# A minibinder against Mytilus craniofacial development protein 2

The binder covered a set of largely hydrophobic strands and their flanking loops on craniofacial development protein 2 from Mytilus, possibly a single domain of it. Two of the 82-residue binder's strands paired with target strands, and its second helix lay against a neighbouring patch.

Target sequence: MIIVMGDMNAKIGSDNVGYEDVMGKNGYGVINENGELFRDYCQTNNIVICSSIFQHKDIHKYTWTSPDGNIKNQIDHITIDKRFRGSMEDVRSYRGADVGSDHELLISRVKLKLCRQRVNQGQKKKI

Starting binder: MKKNKFFIIRVRDLAPLAKDEDEDKPQIFELFLYKGSLYVYDPDRPDQAFALYEANGNYKPDYSEEAKKIVKKFLKIVEEDD

Folding the sequences together gives this model.
Amino acid sequence: MIIVMGDMNAKIGSDNVGYEDVMGKNGYGVINENGELFRDYCQTNNIVICSSIFQHKDIHKYTWTSPDGNIKNQIDHITIDKRFRGSMEDVRSYRGADVGSDHELLISRVKLKLCRQRVNQGQKKKI
Amino acid sequence: MKKNKFFIIRVRDLAPLAKDEDEDKPQIFELFLYKGSLYVYDPDRPDQAFALYEANGNYKPDYSEEAKKIVKKFLKIVEEDD
């Protein structure tokens, strides 16, 4: 099971026609070119965009606010392997975590059975 | 300033939260992303919070009291906004 969480710089919107197995209807905003690429990547690799699944008020969906406060986007996401979709219980954002960031707090709730067996070292990713 | 855009979380990265009593029982935990840092929290054990990645993208679990204070701040924001 692999979870990916972070800034995808991708807007996916709420229209999930043709992508129902990897995307819900509860994304914020309007899909952009990066969102189309992100959505296609997830569909090809059997990855669910969990930040699009759960119904919340819009204030709990957007993850970025422009410096002047006028533009709000959902560009941070969390994904899970489709086989483990049932482990994801909620995804939400929260405003007001700190005055020093244009990104909002992103939270996910996950339900898992943990095993103490360890595998080799973890993987990190860079931009 | 170096920032990692996203993180890969595997089941083994959550192993420090595993309960000794019953490994077959499902556990609930929360992942928090803020300012390029990722935090993990077990709601059943509120003192078991840690940072999983440094802001530069290095995997380095941080169990310090500073990391716990940060998670407690997030929990207050969630409580007040709901």

All structures were computed, and every effect on binding came from a calculated interface score rather than an experiment. Each step changed binder residues in the baseline, the best design up to that point.

## The paired strands and nearby positions

Step 1 changed lysine 2 to arginine and arginine 10 to glutamine, and ranked level with the baseline. Loop position 2 had no stable target contact either way, and position 10 only grazed the target's Met1 and Ile2. Neither change was kept.

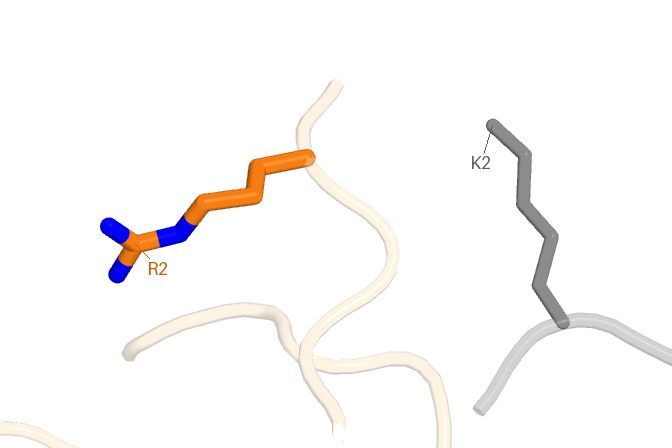
Lysine 2 to arginine, with no target residue near enough to draw; close-ups show old side chains gray, new ones orange and target residues blue. Each close-up shows one of several predicted models, with close polar atoms joined by dashes; the discussion ignores those that don't recur across predictions.

Step 2, phenylalanine 6 to isoleucine with leucine 31 to phenylalanine, was predicted to strengthen binding. On the first strand, Ile6 still met the target's Met8 but gave up Val4 and Gly6. On the second, Phe31 kept its backbone hydrogen bond to target Ser108 and extended its hydrophobic reach from Ile3 and Met5 to Val110. Either change could have been responsible, and both entered the baseline.

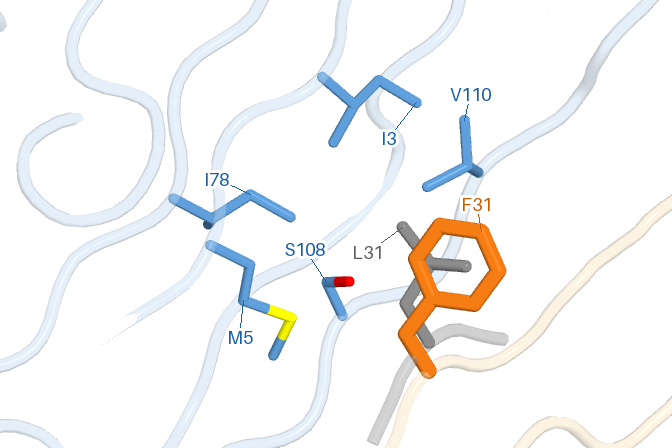
Leucine 31 to phenylalanine, with target Ile3, Met5, Ile78, Ser108 and Val110.

In step 3, alanine 18 to methionine and phenylalanine 29 to methionine underperformed badly in silico. Loop position 18 still touched the target's Leu114, but Met29 lost that contact while retaining Leu112. Binder Leu33 also lost its backbone bond to target Leu106. A flexible chain may have filled this hydrophobic patch less well than a ring.

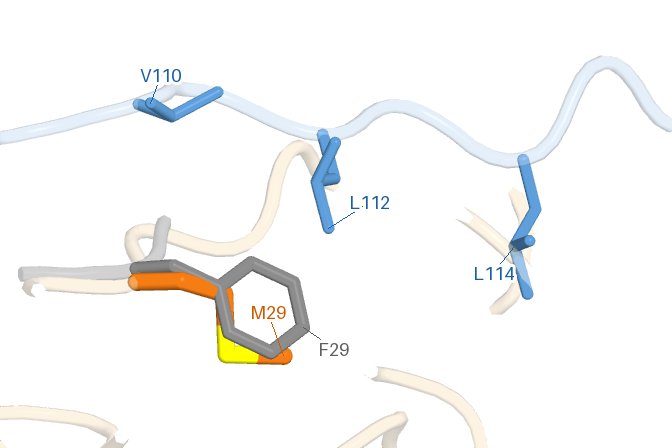
Phenylalanine 29 to methionine, beside target Val110, Leu112 and Leu114.

Step 4 took isoleucine 28 to alanine and isoleucine 77 to asparagine, and ranked lower. Ile28 had rested against the target's Arg109 and Lys111, whose long stems offer nonpolar surface; alanine hardly reached them. In the second helix, Asn77 let go of target Tyr94, Gly96 and Ala97. Both losses plausibly mattered.

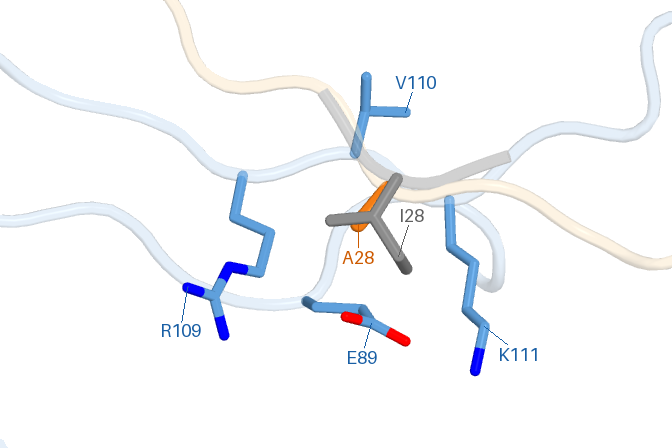
Isoleucine 28 to alanine, near target Glu89, Arg109, Val110 and Lys111.

Step 5 combined asparagine 4 to glutamine, lysine 5 to methionine and isoleucine 28 to leucine, and was expected to reduce affinity sharply. Leu28 preserved isoleucine's contacts. On the first strand, however, Gln4 drew away from the target's Asp7 and Met5 of the binder lost the backbone bond to it, suggesting that the pairing had frayed.

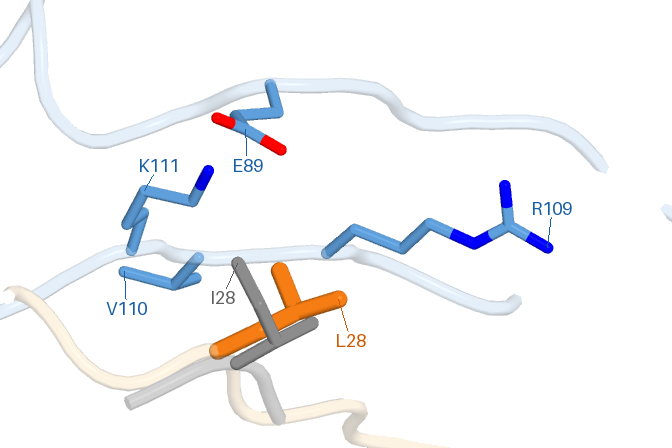
Isoleucine 28 to leucine, with target Arg109 and Lys111 among its neighbours.

## The second strand and the loop leading into it

Step 6, aspartate 24 to glutamate with phenylalanine 29 to tryptophan, was inferior by the score. Glu24 gained a backbone hydrogen bond to the target's Lys113 and a salt bridge to Arg118, while Trp29 held the same contacts as phenylalanine. Yet binder Leu33 again lost its bond to target Leu106, so local gains may have come at the expense of pairing farther along.

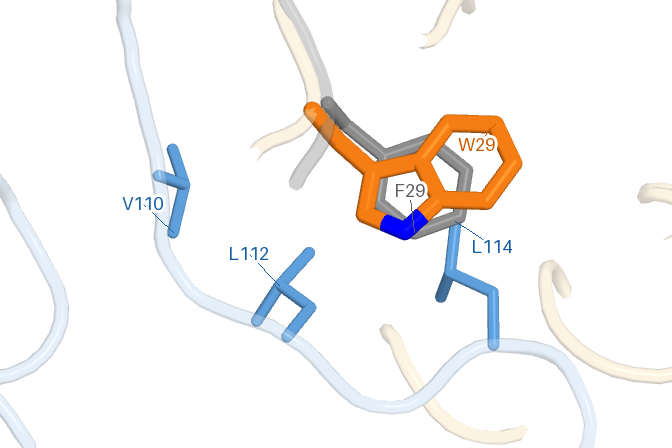
Phenylalanine 29 to tryptophan, against target Val110, Leu112 and Leu114.

Proline 16 to alanine, glutamate 23 to tyrosine and leucine 33 to alanine, together in step 7, were predicted to weaken binding. Position 16 stayed clear of the target, and Tyr23 settled against target Leu114, Cys115 and Arg116. But Ala33 gave up leucine's packing with target Met5, Gly6 and Leu106, along with the backbone bond, which seemed the likeliest cost.

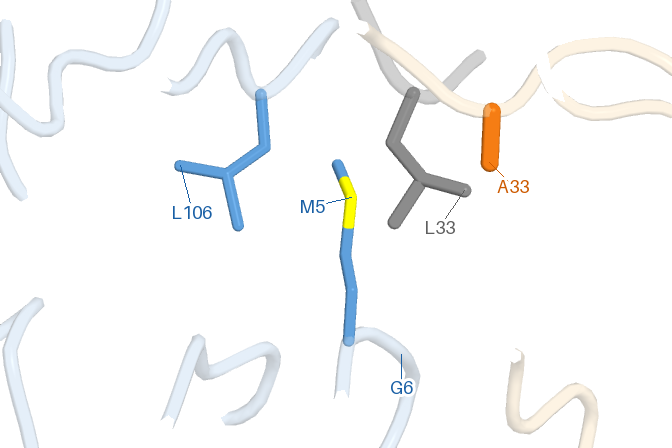
Leucine 33 to alanine, facing target Met5, Gly6 and Leu106.

Step 8 changed lysine 5 to arginine and isoleucine 28 to phenylalanine, and ranked far lower. Arg5 kept the backbone bond to the target's Asp7, and Phe28 added target Glu89 to its contacts. Elsewhere, binder Phe31 left target Met5 and binder Leu33 lost its backbone bond. Perhaps the ring suited the strand less well than a beta-branched side chain.

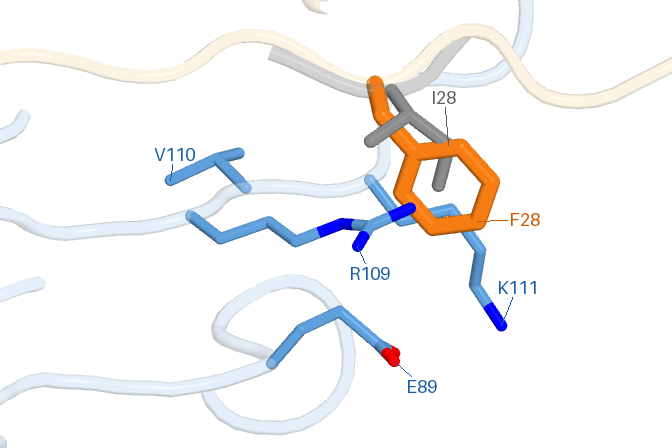
Isoleucine 28 to phenylalanine, with target Glu89, Arg109, Val110 and Lys111.

In step 9, lysine 19 to glutamate, glutamate 23 to arginine and tyrosine 34 to phenylalanine left predicted binding about unchanged. Neither loop position held the target firmly before or after. Phe34 lost the hydrogen bond to the target's Asp98 backbone but still lay against Ala97, Asp98, Glu104 and Leu105, so the hydroxyl appeared dispensable. The baseline stayed.

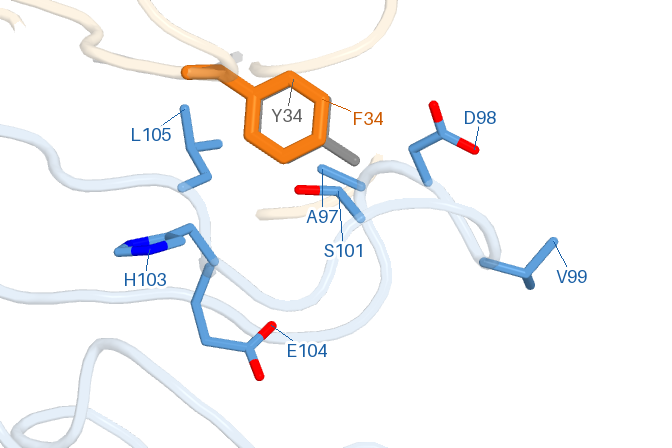
Tyrosine 34 to phenylalanine, among target residues including Ala97, Asp98, Glu104 and Leu105.

## The second helix and its surroundings

Step 10, with phenylalanine 7 to tyrosine, alanine 18 to tyrosine and phenylalanine 74 to serine, underperformed in silico. Tyr7 kept the backbone bond to the target's Met5, Tyr18 still touched Leu114, and Ser74 still touched Leu105. These contacts explained little, although serine offered leucine much less hydrophobic surface, and binder Leu33 lost touch with target Met5.

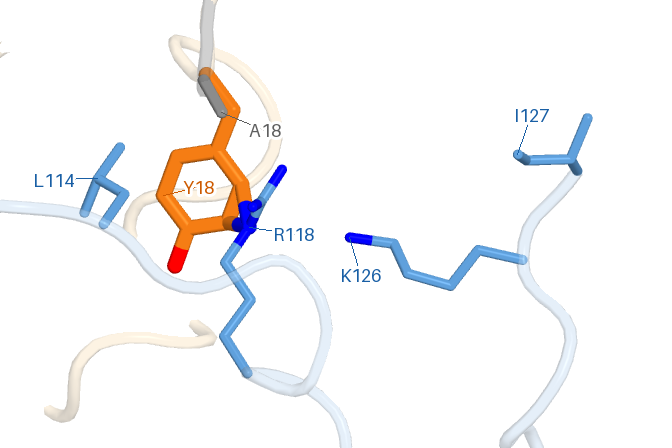
Alanine 18 to tyrosine, near target Leu114, Arg118, Lys126 and Ile127.

Step 11 changed aspartate 20 to glutamate and valine 78 to lysine, and was inferior by the score. Loop position 20 lost only a glancing contact with the target's Lys126. Lys78 still leaned on target Tyr94, but a charge may have suited that spot less than valine did. Binder Leu33 also came away from target Leu106.

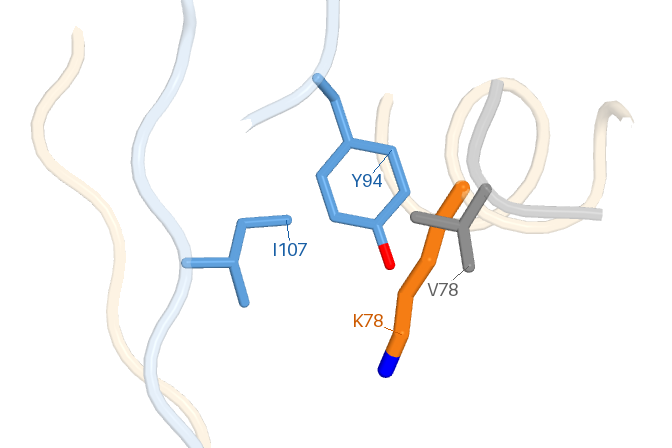
Valine 78 to lysine, beside target Tyr94 and Ile107.

For step 12, arginine 12 to glutamate, phenylalanine 74 to asparagine and aspartate 82 to asparagine were expected to reduce affinity. Position 12 remained off the interface and position 82 merely brushed the target's Arg92. Asn74 put a polar group against target Leu105, probably a poor match, and binder Phe31 and Leu33 both lost strand contacts.

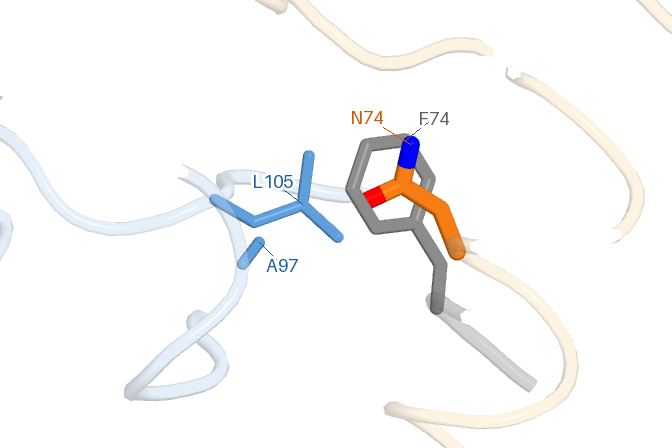
Phenylalanine 74 to asparagine, with target Ala97 and Leu105.

## The central strands and the flanking helices

Step 13 changed valine 11 to glutamate, glutamate 30 to tryptophan and phenylalanine 31 to leucine, and outperformed the baseline in silico. Glu11, in the first helix, still touched the target's Met1. Trp30 gave up the salt bridge to target Arg109 but lay against it, as aromatic rings often do with arginine. The restored Leu31 kept all of phenylalanine's contacts, including target Val110, and binder Leu38 regained target Met5. No change could be credited alone, and all three were carried forward.

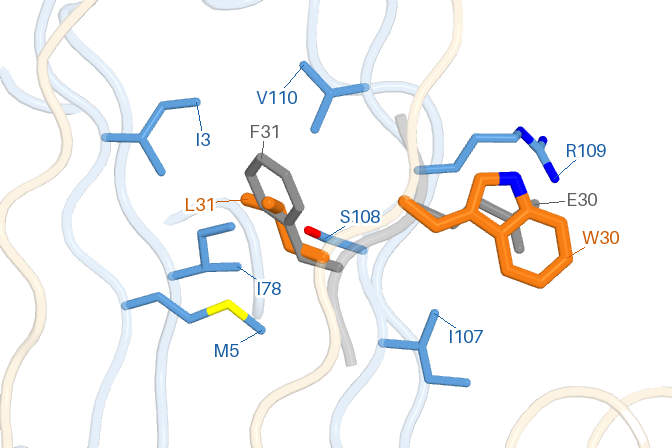
Phenylalanine 31 to leucine and glutamate 30 to tryptophan, with target residues including Ile3, Met5, Arg109 and Val110.

Isoleucine 28 to threonine, leucine 38 to tyrosine and phenylalanine 74 to leucine made up step 14, which was predicted to weaken binding greatly. Thr28 no longer packed against the target's Arg109 and Lys111, hinting that beta-branching without hydrophobic bulk was insufficient. Third-strand Tyr38 still met target Met5, though binder Leu31 lost it, and Leu74 stayed on target Leu105.

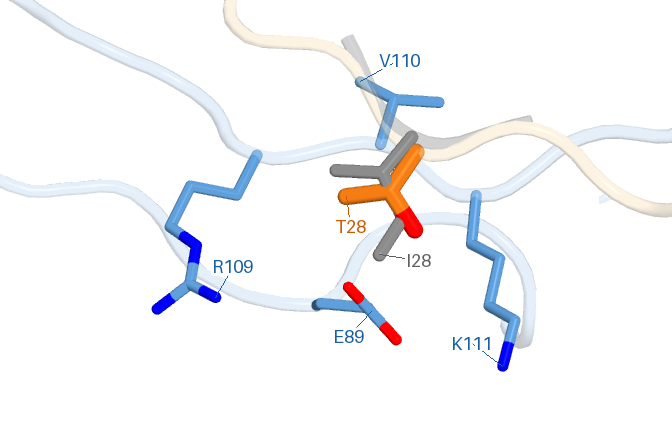
Isoleucine 28 to threonine, near target Glu89, Arg109, Val110 and Lys111.

Step 15, lysine 69 to arginine with aspartate 81 to glutamine, ranked about the same and was not kept. Position 69 made no lasting contact. Gln81 stayed against the target's Tyr94 but traded a hydrogen bond to His60 and a salt bridge to Arg92 for a bond to the Arg95 backbone. Binder Asp82 took over the salt bridge, possibly compensating.

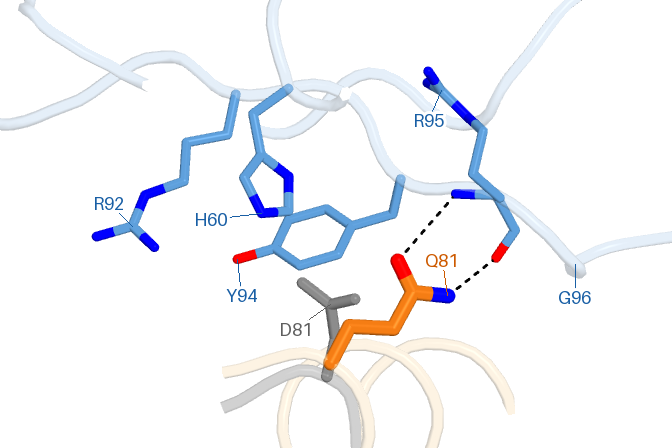
Aspartate 81 to glutamine, with target His60, Arg92, Tyr94, Arg95 and Gly96.

In step 16, phenylalanine 7 to alanine and isoleucine 9 to leucine proved inferior by the score. The backbone bonds to the target's Met5 and Ile3 survived, as did position 9's packing against Ile3. The contacts did not explain the drop, though both new residues generally favor strands less.

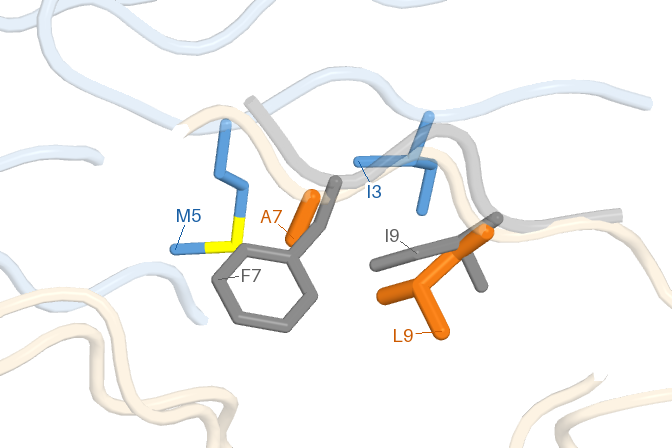
Isoleucine 9 to leucine and phenylalanine 7 to alanine, beside target Ile3 and Met5.

Step 17 changed alanine 15 to lysine, tyrosine 34 to aspartate and aspartate 81 to glutamine, with little effect on expected affinity. Lys15 just reached the target's Cys115 and Arg116, while Gln81 and binder Asp82 rearranged much as before. Asp34 lost the ring's broad packing and placed a like charge near target Asp98. Why that cost so little was unclear. The baseline stayed.

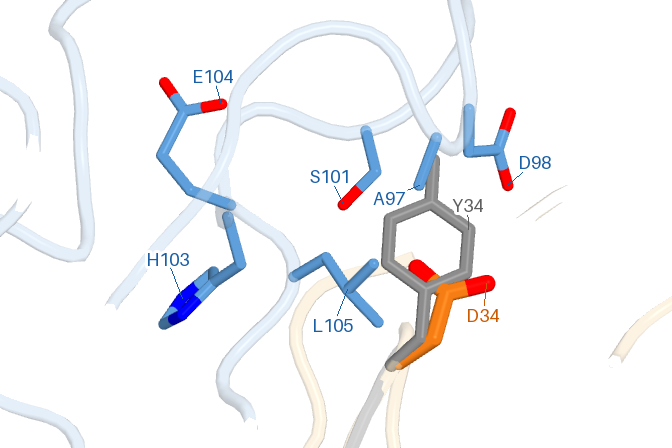
Tyrosine 34 to aspartate, with target residues including Ala97, Asp98, Glu104 and Leu105.

Leucine 17 to isoleucine, alanine 18 to threonine and aspartate 82 to serine, in step 18, ranked alongside the baseline and were not kept. Position 17 released the target's Leu114, position 18 released Leu114 and Arg116, and Ser82 lost a faint touch with Arg92. These peripheral contacts seemed to contribute little.

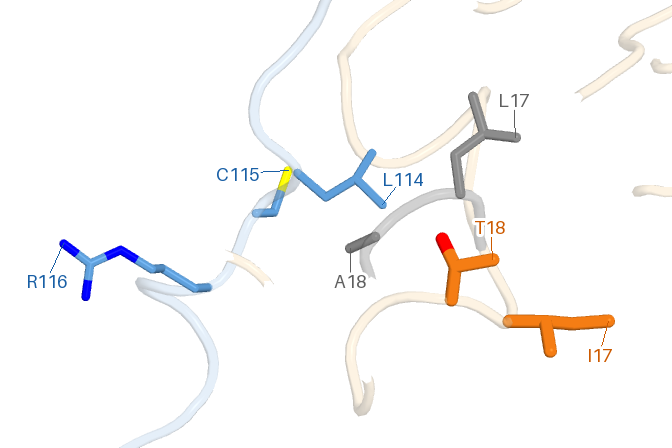
Alanine 18 to threonine and leucine 17 to isoleucine, near target Leu114, Cys115 and Arg116.

## The whole interface

The best design came from step 13 and ranked far higher than the start, with a confidently predicted interface. It carried phenylalanine 6 to isoleucine, valine 11 to glutamate and glutamate 30 to tryptophan; position 31 had returned to leucine.

Final binder: MKKNKIFIIRERDLAPLAKDEDEDKPQIFWLFLYKGSLYVYDPDRPDQAFALYEANGNYKPDYSEEAKKIVKKFLKIVEEDD

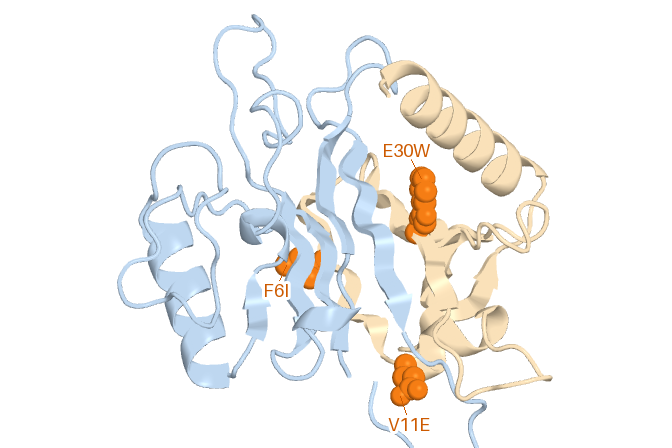
The final complex, target pale blue and binder pale orange, with side chains that differ from the start as orange spheres.

Because changes always came in groups, preferences at single positions remained inferences. The predictions favored intact backbone pairing, from binder positions 5, 7 and 9 to target Asp7, Met5 and Ile3, and from 27, 29, 31 and 33 to target Leu112, Val110, Ser108 and Leu106. Every design that lost the bond to Leu106 ranked lower.

For side chains, they favored binder Ile28 against target Arg109 and Lys111, Phe29 over target Leu112 and Leu114, and leucine-sized hydrophobes at 31 and 33 around target Met5. Ile6 and Trp30 accompanied the gains, and the first strand did better with Phe7 and Ile9 retained. In the second helix, they favored Phe74 against target Leu105 and nonpolar residues at 77 and 78 by target Tyr94. Binder positions 34 and 81 looked tolerant.

The predictions argued against replacing binder Ile28 or Phe29, even with other hydrophobes, against shrinking Leu33, and against polar residues at 74, 77 or 78. Extra loop contacts did not make up for a loosened strand.